Researcher: An exposed phenylalanine on a strand marks this site on the target, a DUF1128 family protein from Bacillaceae.

The target sequence is: MEVNSLISGDIEENAFVLTQFKHMKTQSVISRERLEALCDYLMKKVESGEQEHFITLNDQMPVRINHSEMEELLQELIDIRGKLS

The starting 72-residue minibinder is: SLFFLPANVNKDSLTISELEDGLKNIEEVIRILKKELAEETDPEEIAEIKKQIRMFRKAYRQFQVEKRRKAQ

Computed backbone of the complex, before any changes:
Amino acid sequence: MEVNSLISGDIEENAFVLTQFKHMKTQSVISRERLEALCDYLMKKVESGEQEHFITLNDQMPVRINHSEMEELLQELIDIRGKLS
Amino acid sequence: SLFFLPANVNKDSLTISELEDGLKNIEEVIRILKKELAEETDPEEIAEIKKQIRMFRKAYRQFQVEKRRKAQ
Repeated sequence: MEVNSLISGDIEENAFVLTQFKHMKTQSVISRERLEALCDYLMKKVESGEQEHFITLNDQMPVRINHSEMEELLQELIDIRGKLS
Repeated sequence: SLFFLPANVNKDSLTISELEDGLKNIEEVIRILKKELAEETDPEEIAEIKKQIRMFRKAYRQFQVEKRRKAQ
């Protein structure tokens, strides 16, 4: 049982194929550049101590994430970044 | 500012509760963007923030339409 994973997907060479974000199914290719930008963004937000933030899906759907979710997401993305070629 | 993830979510697949949450989230994001716009002085950033506000206003109308269609 995986209770705390916020994202799912597959590593394909130098990109991450995102297949799930929180409870929403998706299929999106996230380049290394975008992944690094997301990591940088989240690191700043975690350091700021803000309690809630939005990550927008498909340019139209903001998804609320709380501070604990931001920390978890950041760690998951750092792990994925380390696996990219 | 906001981060954008190109994840494809079909609004037709969302429940009424998820659409309501989306509407509330869009309202808050627009409020945040308007505050950022009022404080920004760089013309390129100003144009980007205005573009994002227009995008979310369009999304808001689309969520409203879909919510009404599901409620019938």

Modeller: Every structure and binding effect here is a computed estimate, not a measurement.

Researcher: In the binder, are phenylalanine in place of Pro6, leucine in place of Ile32 and threonine in place of Phe56 expected to enhance or reduce affinity?

Modeller: To reduce it greatly. No reliable pose emerges. Phe56 had covered target Thr56, Gln60 and Pro62, so losing its ring may matter.

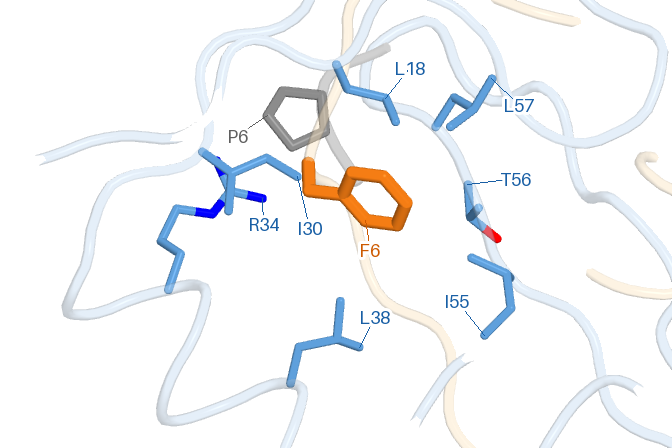
Phenylalanine (orange) in place of Pro6 (gray), near target Ile30 and Arg34 (blue). Throughout, dashed lines are the polar contacts of just the one model drawn; the text follows the consensus of the predictions, so the two can differ.

Researcher: How do tyrosine in place of Leu5, threonine in place of Phe56 and histidine in place of Ala59 alter recognition?

Modeller: Predicted recognition worsens sharply, with no dependable placement. Leu5 had nestled against hydrophobic target Phe21, Ile55 and Leu57, but Phe56 changes too, so blame is uncertain.

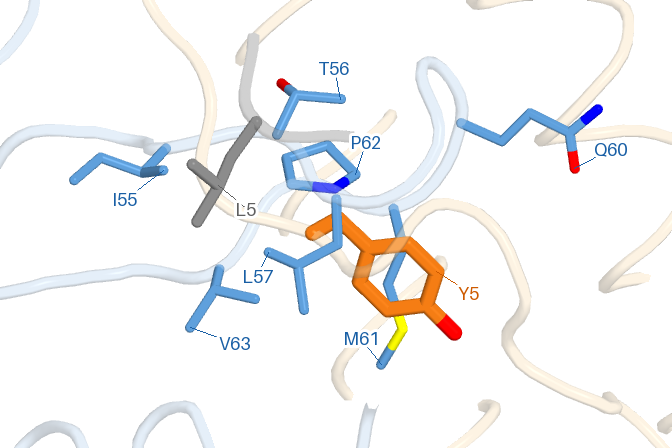
Tyrosine in place of Leu5, overlaid on the incumbent's pose, near target Ile55 and Leu57.

Researcher: Rate asparagine in place of Pro6, arginine in place of Asn8 and lysine in place of Glu28 for affinity.

Modeller: Positive, as modelled, making this the incumbent. Arg8 pairs backbones with target Gln27, and Asn6 keeps the backbone bond to target Ser28. Lys28 gains a salt bridge to target Glu52, though near positive target Arg64.

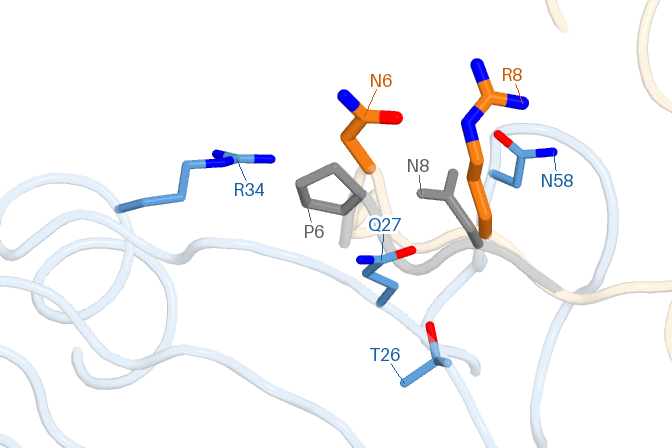
Arginine in place of Asn8 and asparagine in place of Pro6, near target Gln27 and Asn58.

Researcher: Would you keep threonine in place of Glu18, isoleucine in place of Gly22 and glutamate in place of Lys28?

Modeller: Keep them; predicted binding improves, and this becomes the incumbent. Two idle first-helix positions engage: Thr18 hydrogen-bonds to target His23, and Ile22 meets target Met24 and Met61. That added burial may outweigh the lost salt bridge.

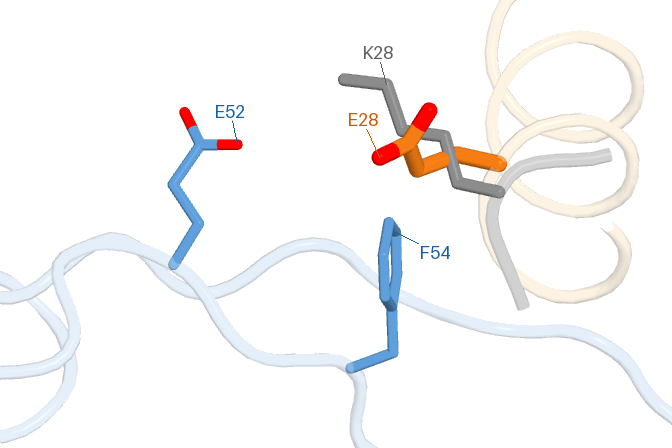
Glutamate in place of Lys28, near target Glu52 and Phe54.

Researcher: Should arginine in place of Phe4, valine in place of Thr18 and threonine in place of Ala59 enhance or reduce affinity?

Modeller: A large reduction is expected. Strand position 4 stops resting on target Thr56, and Val18 lacks the hydroxyl that bonded to target His23.

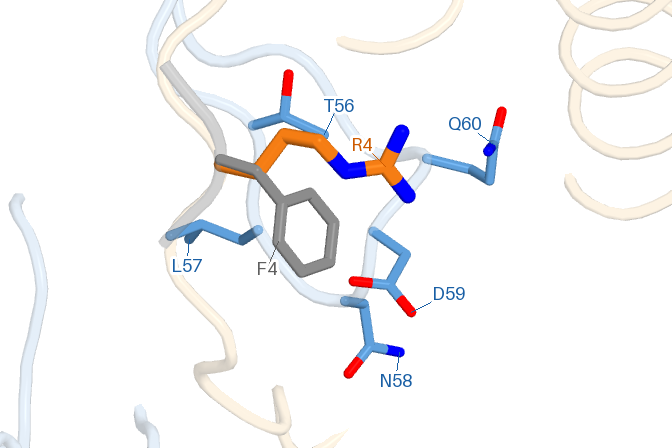
Arginine in place of Phe4, near target Thr56.

Researcher: What happens to recognition with arginine in place of Leu5, lysine in place of Glu28 and histidine in place of Phe56?

Modeller: It is predicted to worsen greatly, leaving no trustworthy pose. Charge plausibly suits Leu5's hydrophobic pocket poorly, though that mutation isn't isolated.

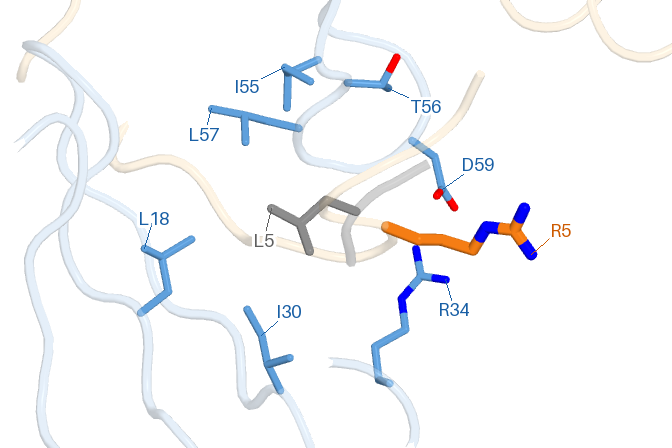
Arginine in place of Leu5, near target Ile30 and Ile55.

Researcher: How do glutamate in place of Arg8, methionine in place of Asn25 and glutamine in place of Glu28 rate for affinity?

Modeller: Strongly negative, by prediction. Met25 touches more residues but cannot replace asparagine's hydrogen bond to the target Pro62 backbone. Gln28's new bond to target Arg64 apparently doesn't compensate.

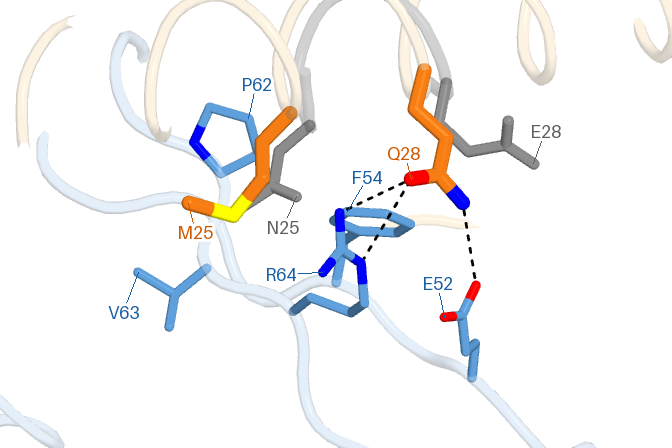
Methionine in place of Asn25 and glutamine in place of Glu28, near target Pro62 and Arg64.

Researcher: Keep or drop methionine in place of Phe3, glutamate in place of Val9 and isoleucine in place of Phe63?

Modeller: Drop them; modelled binding suffers badly, probably through thinner packing. Position 3 loses target Arg34 and Ala37, position 9 loses target Met24 and Leu57, and Ile63 only grazes target Met61.

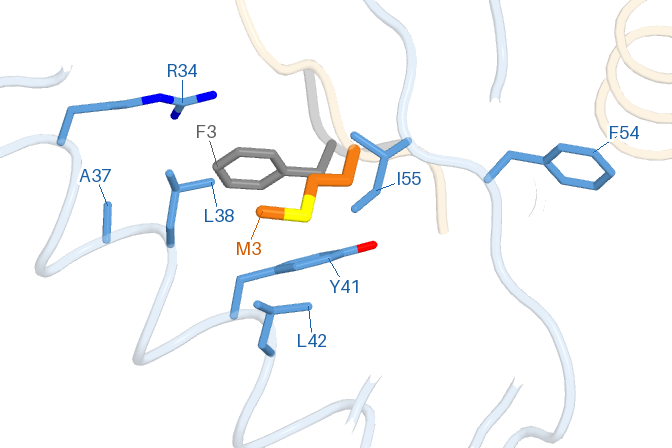
Methionine in place of Phe3, near target Leu38 and Tyr41.

Researcher: Would threonine in place of Ser1, proline in place of Arg8 and lysine in place of Glu28 raise or lower affinity?

Modeller: Neither is expected, so the incumbent stays. Position 8's backbone bond shifts from target Gln27 to Thr26. Lys28 bridges to target Glu52, perhaps offsetting loop bonds lost at target Asn58.

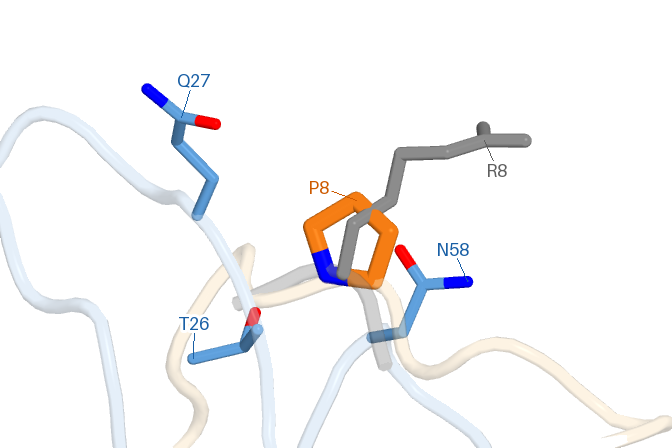
Proline in place of Arg8, near target Thr26 and Gln27.

Researcher: How does recognition respond to histidine in place of Ser1, leucine in place of Phe4 and glutamate in place of Lys11?

Modeller: It worsens markedly in the prediction. Leu4 retains phenylalanine's contacts, but reversing the charge at loop position 11 removes a salt bridge to target Asp59, a plausible cost.

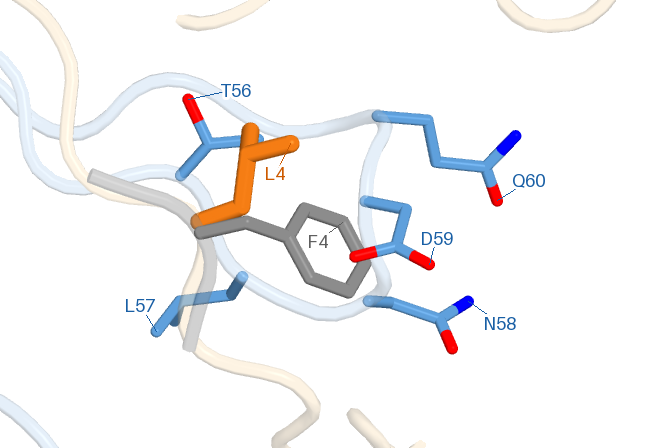
Leucine in place of Phe4, near target Thr56 and Asp59.

Researcher: Rate histidine in place of Asn6, tyrosine in place of Leu14 and leucine in place of Ile26.

Modeller: Negative for predicted affinity. Position 6's hydrogen bond moves from target Asn58 to Asp59. Tyr14 reaches target Met24 while binder Val9 loses it, suggesting competition for that surface.

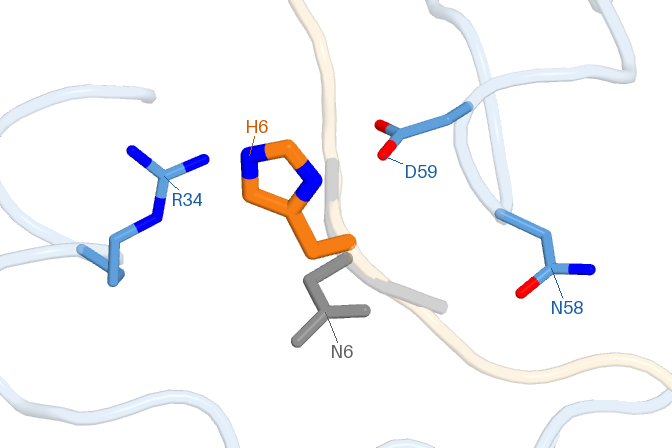
Histidine in place of Asn6, near target Asn58 and Asp59.

Researcher: Would you keep histidine in place of Val9, aspartate in place of Lys11 and methionine in place of Val29?

Modeller: Drop them; computed binding falls steeply, without a credible pose. The valines had fitted against target Met24, Leu57, Met61, Phe54 and Pro62, where bulk may clash. Asp11 could also repel target Asp59.

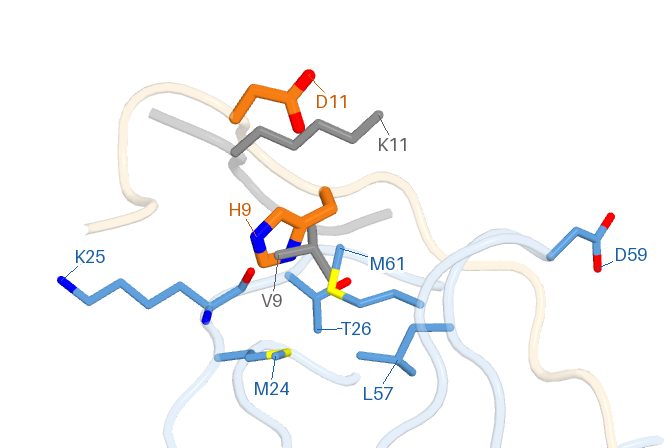
Histidine in place of Val9 and aspartate in place of Lys11, near target Met24 and Asp59.

Researcher: Are isoleucine in place of Leu2, aspartate in place of Asn10 and serine in place of Ala59 affinity-enhancing or affinity-reducing?

Modeller: Expected to be neither; the incumbent holds. Ser59 bonds to the backbone of target Asp59 and Gln60, and Asp10 leans on target Lys25, but contacts with target Asn58 and Met24 slip.

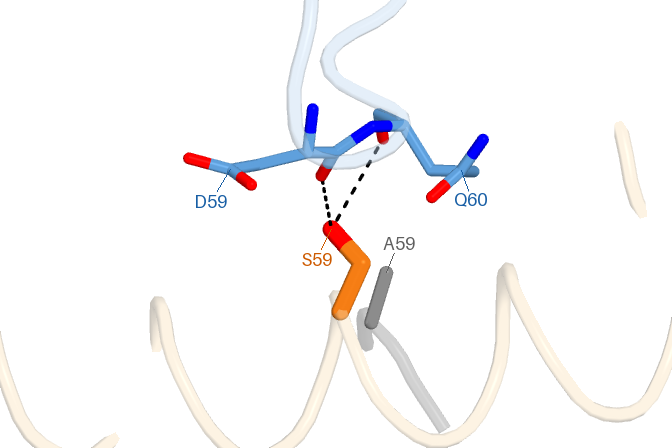
Serine in place of Ala59, near target Asp59 and Gln60.

Researcher: How do tyrosine in place of Leu19, glutamate in place of Asp21 and lysine in place of Glu44 alter recognition?

Modeller: Predicted recognition improves, giving a new incumbent. Glu21 hydrogen-bonds to target His23, perhaps thanks to its longer reach. Tyr19 and Lys44 make no lasting target contact, though indirect contributions are possible.

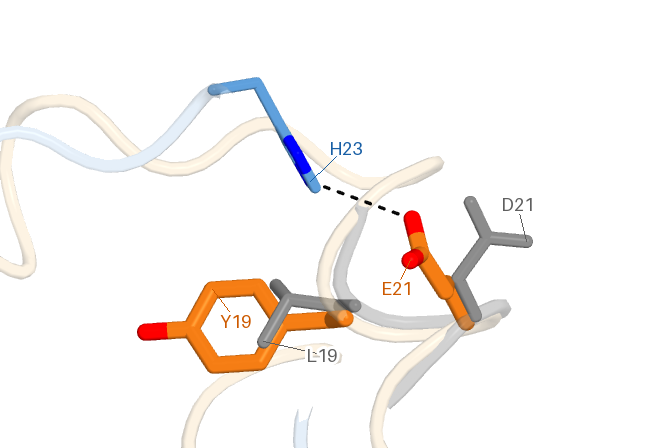
Glutamate in place of Asp21 and tyrosine in place of Leu19, with target His23.

Researcher: Rate isoleucine in place of Leu2, threonine in place of Asn6 and threonine in place of Ala7.

Modeller: Negative for modelled affinity. Thr6 engages target Asp59 as binder Lys11 loses its salt bridge there. Thr7 meets target Thr26 and Ser28 while binder Leu5 leaves target Phe21, suggesting a shifted strand.

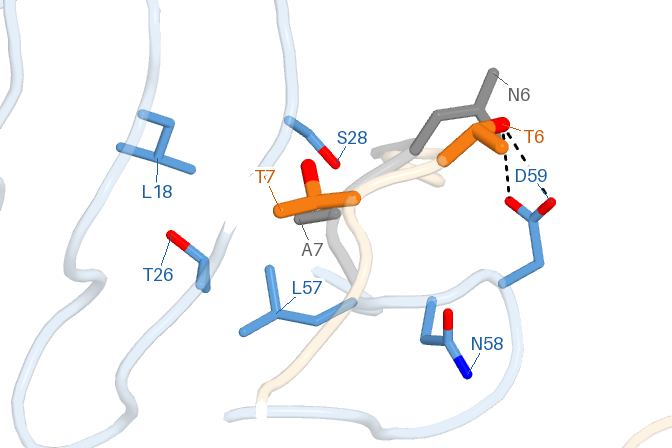
Threonine in place of both Asn6 and Ala7, near target Ser28 and Asp59.

Researcher: Keep or drop tyrosine in place of Phe3, leucine in place of Arg8 and tyrosine in place of Ala59?

Modeller: Drop them; predicted binding suffers. Tyr3 gains backbone pairing with target Phe54 but loses target Arg34 and Ala37, perhaps to accommodate its hydroxyl. Position 8 loses its bond to target Ser28.

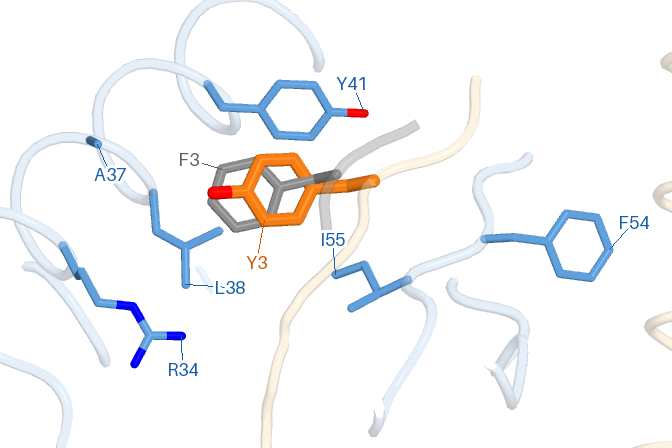
Tyrosine in place of Phe3, near target Ala37 and Tyr41.

Researcher: Should asparagine in place of Ser1, valine in place of Ala7 and valine in place of Glu28 enhance or reduce affinity?

Modeller: A reduction is expected. Val28 cannot keep glutamate's salt bridge to target Arg64. Val7 adds contact with target Leu18, Thr26 and Ser28, but binder Leu5 again leaves target Phe21.

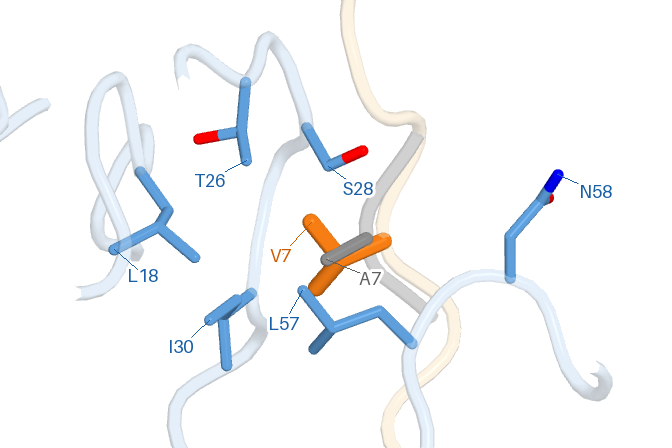
Valine in place of Ala7, near target Leu18 and Thr26.

Researcher: How does recognition change with tryptophan in place of Leu5, leucine in place of Ala7 and histidine in place of Phe56?

Modeller: It is predicted to worsen. Trp5 and Leu7 reach more hydrophobic surface, including target Leu18. However, His56 loses target Thr56 and Pro62, and binder Phe3 loses target Arg34 and Ala37, which may outweigh the gains.

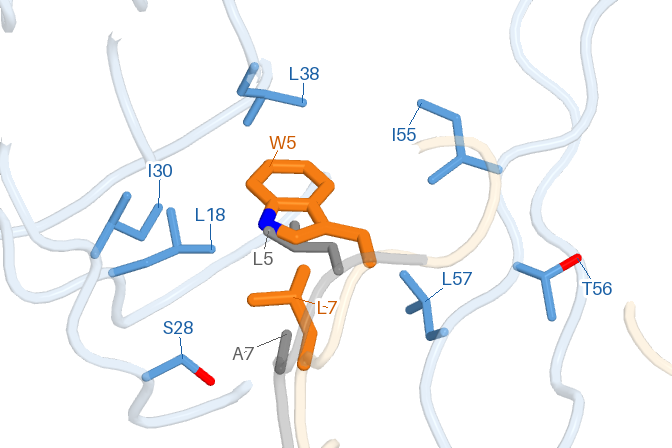
Tryptophan in place of Leu5 and leucine in place of Ala7, near target Leu18 and Leu57.

Researcher: Which design ranks best overall?

Modeller: The one carrying Asn6, Arg8, Thr18, Tyr19, Glu21, Ile22 and Lys44, with Glu28 restored. It has a confidently modelled interface and is predicted to be far better than the start.

Its sequence is: SLFFLNARVNKDSLTISTYEEILKNIEEVIRILKKELAEETDPKEIAEIKKQIRMFRKAYRQFQVEKRRKAQ

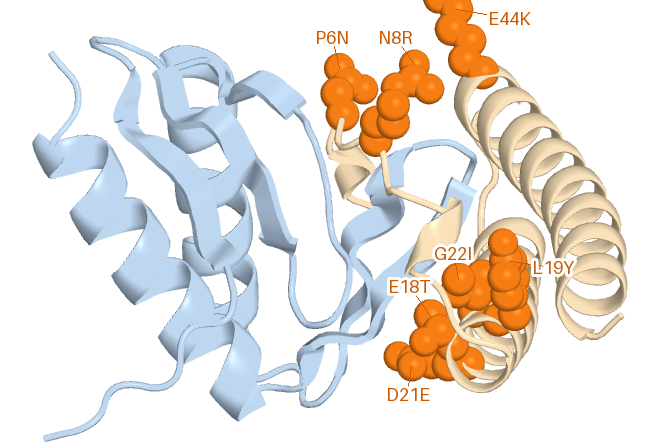
The final complex, target pale blue and binder pale orange, with side chains that differ from the start as orange spheres.

Researcher: What does this target want from a binder?

Modeller: The predictions favor a hydrophobic binder strand, Phe3, Phe4 and Leu5, paired with the target Thr56 backbone. In the following loop they favor small Ala7, nonpolar Val9 and positive Lys11 near target Asp59.

On the binder's helices, they favor hydrophobic Ile22, Ile26, Val29, Phe56 and Phe63 over target Met24, Phe54, Met61 and Pro62. Polar partners complete the surface: binder Glu21 for target His23, and binder Asn25 for the target Pro62 backbone.

They disfavor designs with charge at binder positions 4, 5 or 9, acid at 11, bulk at 7, or a polar residue at 56. Since the mutations come in groups, each preference remains an inference.